Scientist: The target is RecU from Weissella, a Holliday junction resolvase. The site spans helices, strands and loops, and we start from a 68-residue minibinder.

Target: MAINYPNGQKFVDPNTPTKSTSQPTNQAKRGMTLEEELNHANAYYLATDRAVIYKKPTPIQIVHVDYPARSAAKITEGYFREASTTDYNGVYNGKYIDFDAKETANKQSFPLKNVHAHQVEHLKRVQAQAGLAFMIIRFTSRQETFAIWADLLIQFGINNRHNVNQFHMLR

Starting binder: MLEELRRELRAAFAKSPKAAARYLRRYMRENGLAYKGSGYLMMLVARLRFGFDPEEADRIVRAAEAEE

Here is the predicted structure of the unmutated complex.
């Protein structure tokens, strides 16, 4: 019997490597989203002692818990919550790493309105503590992935209220 | 074009991880991604932008860090 998340997705054990499934549209995707590629890379680097970077767990509001045994609790009802911070953080060679990953269907630009004010404030706080903060942006129409340091992203938001163009991120 | 950049970086890697590291650092500096004391973003760029597998990207970044 299959167990699904409330959004209709099938439950997948996070500790079991996921087989690549056939995707109907683009061979370059190979069944991997940006999130899946990042998780795969981070798992490799953790296993080789290269970096300790995790995606934060999906927030779940627990509604009901059963205790069928003394040492066992069973969540019988819950629902997903919106994340309020960046998706990824960790440590590499003594440096705190903190970043978000976004996908857009836009062809050439990333709308700055998609970077919420609380995310910007979080990134500023990380930088104030000498952490390394950035954003990864994938343009899904072309399957091209770009990066931008948070300080540059913030400067565009302060000085340009419209978009961060892919040309601004990589010349 | 990105395809030309990928060929150039791959050719540099074929010579040595060190040559690839110098190419990748220059590319990132010229594109506003200058090194800030961590090779993690460099590893991601090698993986996600240039298509290196995890082991190859690690070798490039280790070579870049050794020149610090």
């Amino acid at each position: 019997m299959a167990i699904n998340y409330p959004n209709g997705q099938k439950f997948v054990d996070p500790n079991t490597p996921t087989k690549s499934t056939s995707q109907p549209t683009n061979q370059a995707k190979r069944g991997m989203t940006l999130e899946e590629e990042l998780n795969h890379a981070n798992a490799y680097y953790l296993a080789t002692d290269r970096a300790v970077i995790y995606k934060k767990p999906t927030p779940i509001q627990i509604v009901h818990v059963d205790y069928p045994a003394r040492s066992a609790a069973k969540i019988t009802e819950g629902y997903f919550r919106e994340a309020s911070t960046t998706d990824y953080n960790g440590v590499y060679n003594g440096k705190y790493i903190d970043f978000d990953a976004k996908e857009t269907a836009n062809k050439q630009s990333f709308p700055l309105k998609n970077v919420h004010a609380h995310q910007v404030e979080h990134l500023k706080r990380v930088q104030a503590q000498a952490g390394l903060a950035f954003m990864i942006i994938r343009f899904t129409s072309r399957q091209e992935t770009f990066a931008i340091w948070a300080d540059l992203l913030i400067q565009f938001g302060i000085n340009n209220r419209h978009n961060v163009n892919q040309f601004h991120m990589l010349r | 074009m990105l395809e030309e950049l990928r060929r150039e970086l791959r050719a540099a890697f074929a010579k040595s991880p060190k040559a690839a590291a110098r190419y990748l650092r220059r590319y990132m500096r010229e594109n506003g991604l200058a090194y800030k004391g961590s090779g993690y973003l460099m590893m991601l760029v090698a993986r996600l932008r240039f298509g290196f597998d995890p082991e190859e990207a690690d070798r490039i970044v280790r070579a870049a860090e050794a020149e610090e």

Colleague: The structures are models, and every effect on binding is an estimate untested by experiment. The binder's third helix lies against the target's Leu38, Ile97 and Phe134, with the preceding loop near target Trp149 and the fourth helix near target Arg50.

Scientist: What happens with leucine 48 to arginine and arginine 49 to aspartate in the binder?

Colleague: Predicted binding is greatly reduced. In the third helix, Leu48 touches target Glu37 and Thr145, and Arg49 touches target Phe146 and Leu170. The mutant cannot be placed reliably, so its contacts are unknown.

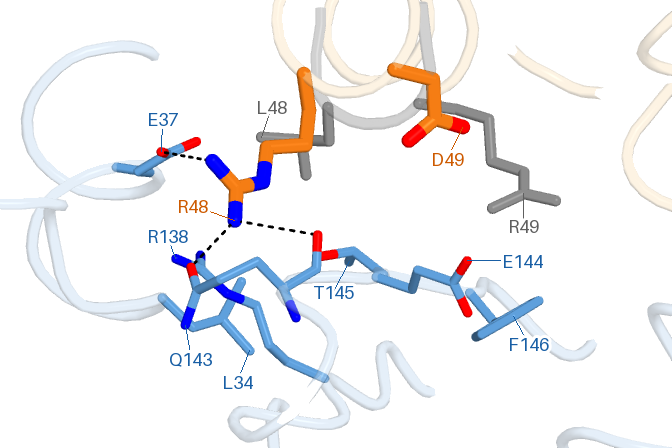
Leucine 48 to arginine and arginine 49 to aspartate near target Glu37, Thr145 and Phe146, with old side chains gray, new ones orange and target residues blue. In every panel, a dashed line is a polar contact in that particular model; the text follows the consensus of the predictions, so the two can differ.

Scientist: And lysine 36 to asparagine with leucine 48 to tyrosine?

Colleague: Predicted affinity falls sharply. Loop residue 36 loses its contact with target Trp149 and its salt bridge to target Asp151. Tyr48 hydrogen-bonds to the target backbone at Glu37 and Leu38, but binder Leu44 loses target Phe134. The new bonds apparently cannot compensate.

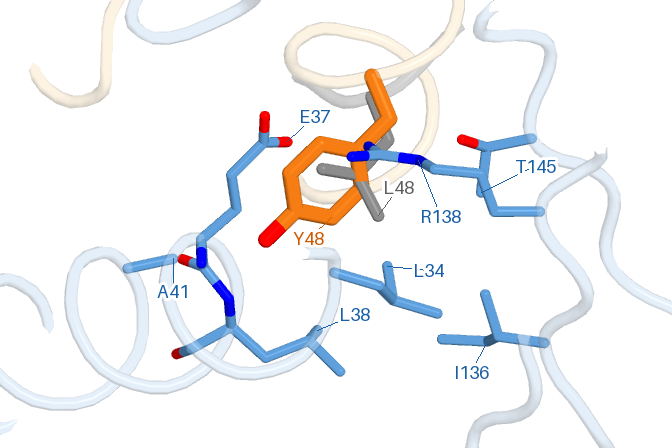
Leucine 48 to tyrosine near target Glu37, Leu38 and Thr145.

Scientist: Lysine 36 to aspartate, with leucine 41 to isoleucine?

Colleague: The predicted effect is negative. Ile41, in the third helix, keeps leucine's contacts with target Phe134 and Trp149 and adds Leu132. Asp36 cannot pair with the target's equally negative Asp151, which may be the cost.

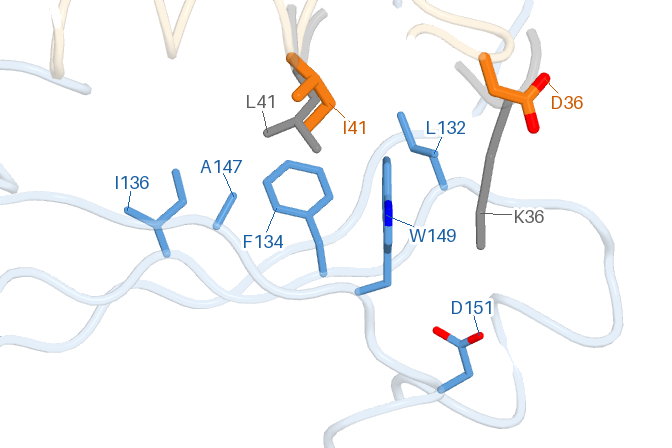
Leucine 41 to isoleucine and lysine 36 to aspartate near target Phe134, Trp149 and Asp151.

Scientist: Tyrosine 35 to lysine, with lysine 36 to phenylalanine?

Colleague: Predicted binding is improved, and this mutant becomes the parent sequence. Tyr35 has no stable contact, whereas Lys35 takes over from Lys36, lying against target Trp149 and bridging to Asp151. Phe36 only grazes target Leu132. Position 35 may present the charge better, though the two substitutions are not separated.

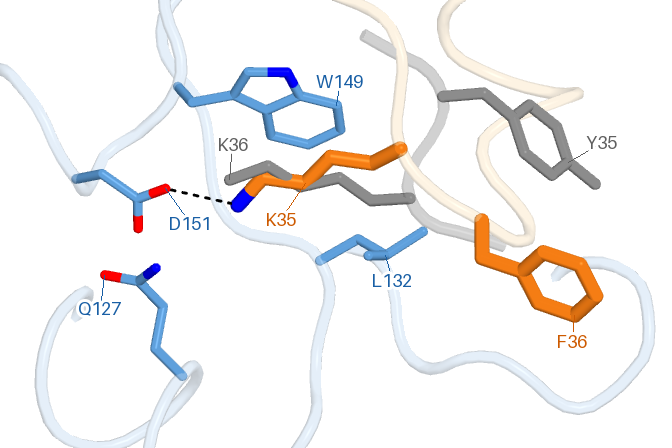
Tyrosine 35 to lysine and lysine 36 to phenylalanine near target Trp149 and Asp151.

Scientist: What about leucine 33 to phenylalanine and glutamate 55 to threonine?

Colleague: By the model, that mutant is much less likely to bind. Loop residue Leu33 touches target Ala147 and makes a backbone hydrogen bond to Trp149; the bulkier Phe33 meets target Leu170 instead. The binder shifts, and its Lys35 loses contact with Trp149. In the fourth helix, Thr55 hardly reaches target Tyr44, which glutamate rests against.

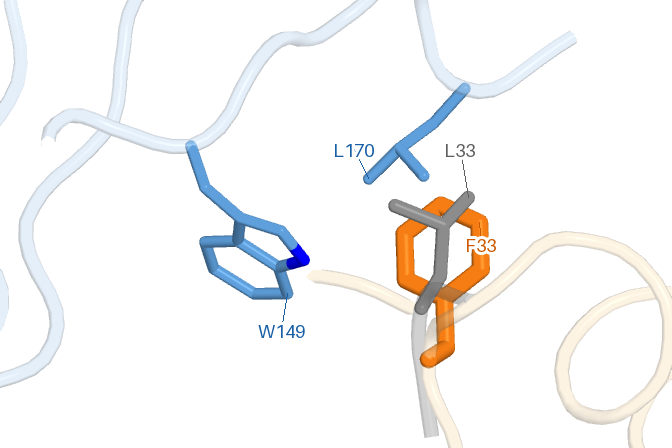
Leucine 33 to phenylalanine near target Trp149 and Leu170, with the old binder overlaid on the new pose.

Scientist: Leucine 33 to valine, alanine 34 to methionine and glutamate 55 to proline?

Colleague: The predicted effect is strongly negative. The shorter Val33 keeps the backbone bond but loses target Ala147. Met34, like alanine, only skims target Trp149, and Pro55 still touches target Tyr44. Binder Arg49 also loses the salt bridge to target Glu144 that it makes in the parent sequence.

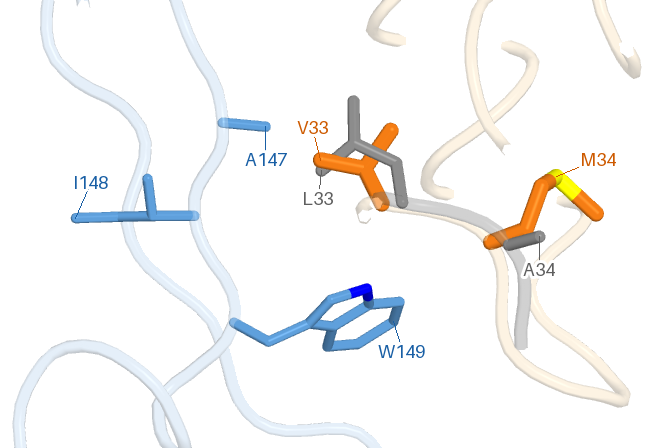
Leucine 33 to valine and alanine 34 to methionine near target Ala147 and Trp149.

Scientist: Lysine 35 to glutamate, glycine 37 to alanine and glutamate 55 to threonine?

Colleague: Predicted affinity falls steeply. Glu35 loses target Trp149 and Asp151, plausibly through charge repulsion, and binder Leu33 also lets go. Ala37 loses glycine's faint contacts, and Thr55 again scarcely meets target Tyr44.

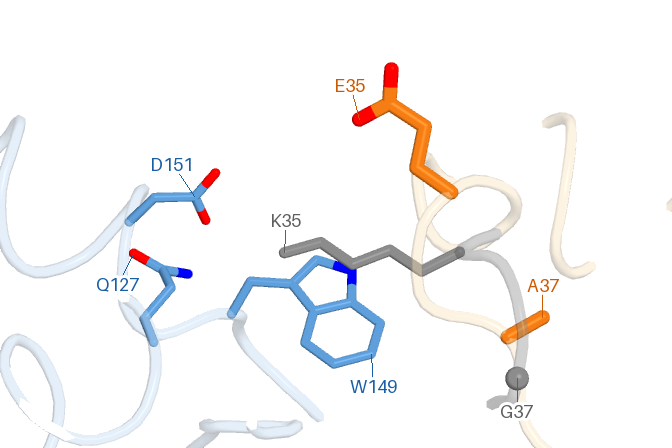
Lysine 35 to glutamate and glycine 37 to alanine near target Trp149 and Asp151.

Scientist: How about lysine 35 to tryptophan with glutamate 65 to leucine?

Colleague: It is far inferior by the score. Trp35 finds no lasting contact. In the fourth helix, Glu65 bridges to target Arg50 and hydrogen-bonds to Tyr92, and leucine can do neither. Losing both salt bridges probably matters.

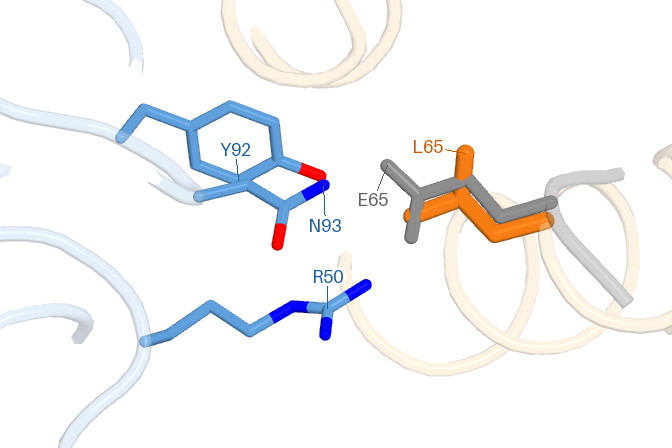
Glutamate 65 to leucine near target Arg50 and Tyr92.

Scientist: Leucine 41 to proline, leucine 44 to arginine and arginine 49 to phenylalanine?

Colleague: Predicted binding is severely reduced, with no dependable placement. Both leucines cover hydrophobic target residues, including Phe134. Proline may disrupt the third helix, Arg44 would bring charge into that patch, and Phe49 cannot bridge to target Glu144.

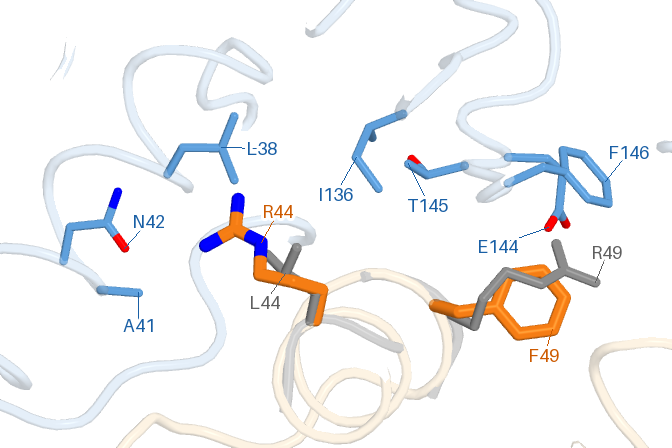
Arginine 49 to phenylalanine and leucine 44 to arginine near target Leu38, Ile136 and Glu144, overlaid on the parent sequence's pose.

Scientist: Arginine 49 to leucine, glycine 51 to methionine and aspartate 58 to asparagine?

Colleague: This mutant is far less likely to bind, by the model, and its position is uncertain. It removes the charges that pair with target Glu144 and Arg50, a plausible cause. It also enlarges a loop glycine that only brushes target Asn26.

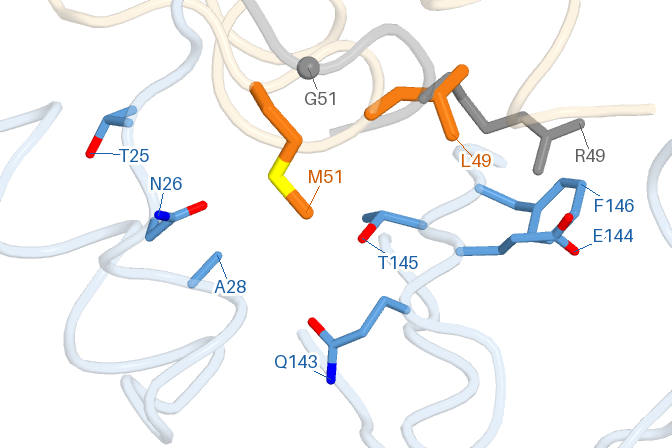
Arginine 49 to leucine and glycine 51 to methionine near target Asn26, Glu144 and Phe146.

Scientist: Tyrosine 40 to aspartate, arginine 49 to serine and glutamate 65 to tyrosine?

Colleague: Predicted affinity falls heavily, and no reliable arrangement emerges. Tyr40, in the third helix, sits among target Ala51, Ile53, Tyr92, Ile97, Phe99 and Phe134 and hydrogen-bonds to Asn42. A small, charged aspartate should suit that pocket poorly, and the other substitutions each remove a salt bridge.

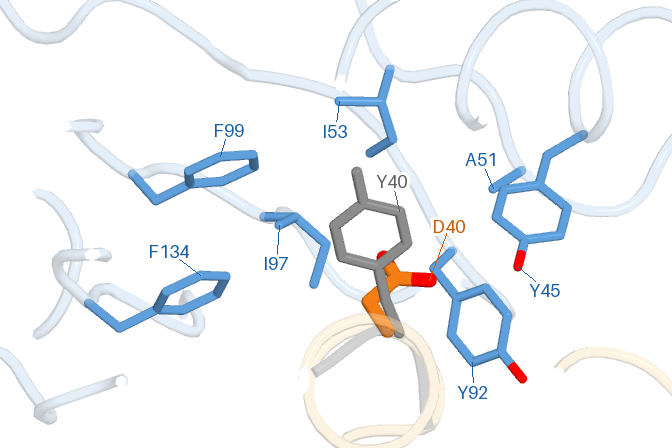
Tyrosine 40 to aspartate near target Ile53, Ile97 and Phe134, overlaid on the parent sequence's pose.

Scientist: Tyrosine 40 to asparagine, arginine 49 to histidine and glutamate 55 to leucine?

Colleague: The predicted effect is very negative, again without a trustworthy pose. Asparagine is neutral but presumably too small and polar to replace the ring. The contacts of binder Arg49 with target Glu144 and binder Glu55 with target Tyr44 are also at stake.

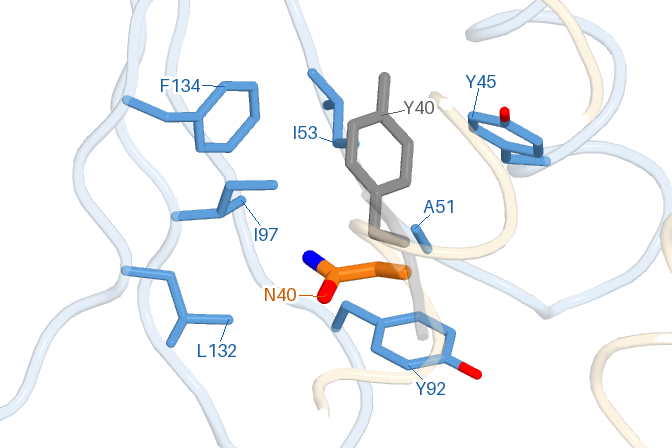
Tyrosine 40 to asparagine near target Ile53, Ile97 and Phe134.

Scientist: Phenylalanine 36 to lysine, arginine 47 to valine and phenylalanine 52 to leucine?

Colleague: Predicted affinity rises, making this the parent sequence. Lys36 only grazes target Leu132, as phenylalanine does. Val47, like arginine, sits lightly near target Glu37 and Tyr45, and loop residue 52 gains a faint touch on target Lys29. Binder Leu2 gains target Glu144 and binder Leu48 gains target Leu38, but other contacts disappear, so the contacts give no clear explanation.

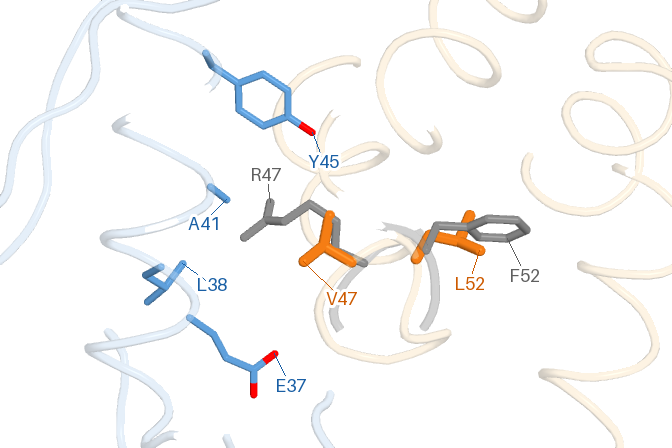
Arginine 47 to valine and phenylalanine 52 to leucine near target Glu37, Ala41 and Tyr45.

Scientist: Leucine 44 to phenylalanine, valine 47 to arginine and arginine 49 to asparagine?

Colleague: Predicted binding is much reduced. Phe44 trades target Phe99 and Phe134 for Ile136 and Thr145, and binder Tyr40 loses target Ala51 and Ile97, suggesting crowding. Arg47 gains target Ala41, but Asn49 loses target Glu144 and Phe146.

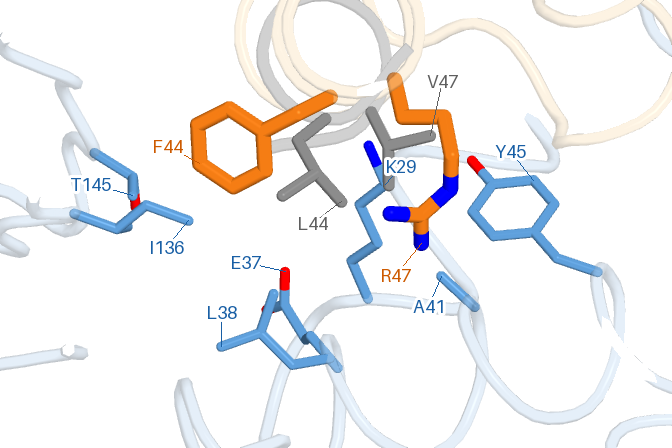
Leucine 44 to phenylalanine and valine 47 to arginine near target Leu38, Ala41 and Ile136.

Scientist: Lysine 35 to valine with arginine 49 to aspartate?

Colleague: The mutant is less likely to bind, by the model. Val35 still touches target Trp149 but cannot bridge to Asp151, while Asp49 gives up target Glu144 and Phe146. Both acidic target residues lose their positive partners, which likely contributes.

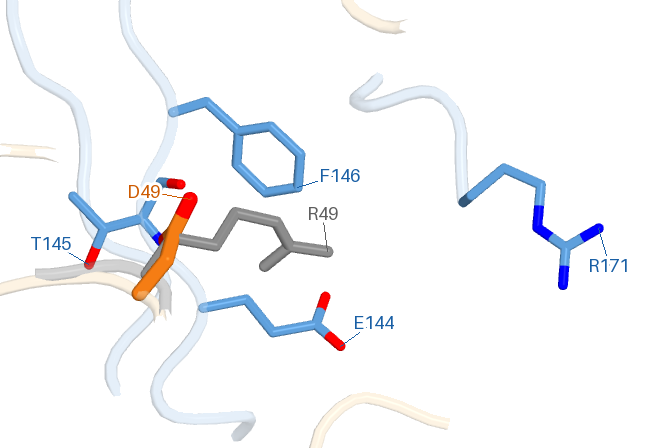
Arginine 49 to aspartate near target Glu144, Thr145 and Phe146.

Scientist: Tyrosine 40 to arginine, valine 45 to arginine and aspartate 53 to glutamate?

Colleague: Predicted affinity falls markedly, and the binder's placement is unresolved. In the parent sequence, Val45 and Asp53 only skim target Ala147 and Lys29, respectively. Charge in the largely hydrophobic pocket around binder Tyr40 is a likely problem, though not an isolated one.

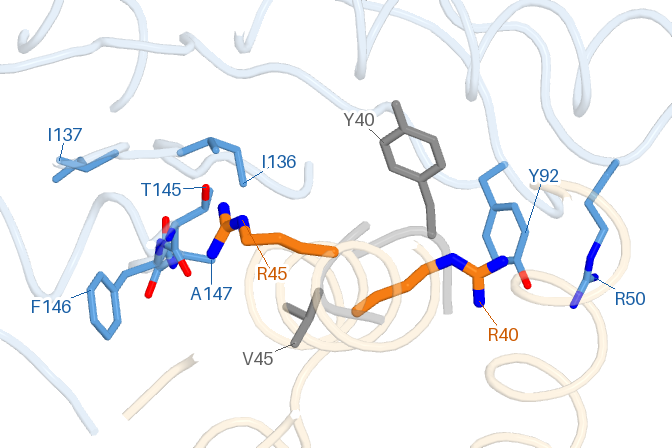
Tyrosine 40 to arginine and valine 45 to arginine near target Tyr92, Ile136 and Ala147, overlaid on the parent sequence's pose.

Scientist: Which design is best overall?

Colleague: The one carrying tyrosine 35 to lysine, arginine 47 to valine and phenylalanine 52 to leucine, with Lys36 restored. Its modeled interface is confident, and it is far superior to the start by the score.

Final binder: MLEELRRELRAAFAKSPKAAARYLRRYMRENGLAKKGSGYLMMLVAVLRFGLDPEEADRIVRAAEAEE

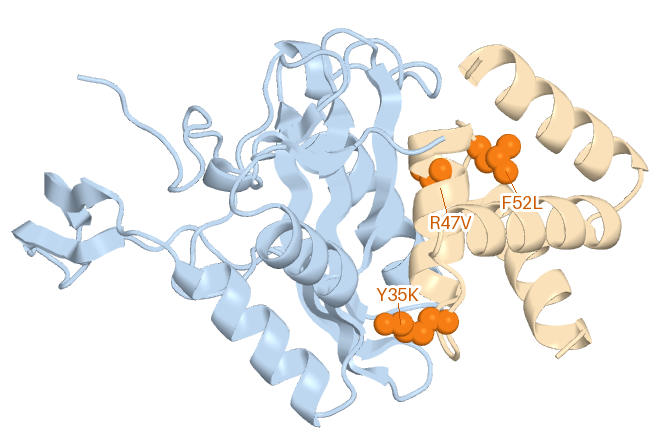
The final complex, with the target pale blue, the binder pale orange and side chains that differ from the start as orange spheres.

Scientist: So what does this target want from a binder?

Colleague: The predictions favor a hydrophobic center: binder Tyr40 filling the pocket by target Ile97 and Phe99, with leucines at 41, 44 and 48 covering target Phe134, Trp149 and Leu38. Binder Leu33 holds the loop against target Ala147 and Trp149.

Around that center they favor complementary charges: binder Lys35 for target Asp151, binder Arg49 for target Glu144, and binder Asp58 and Glu65 for target Arg50. They disfavor removing those charges, putting charged or small polar residues in the center, resizing Leu33 or enlarging Leu44. Every mutant combines substitutions, so each individual preference remains an inference.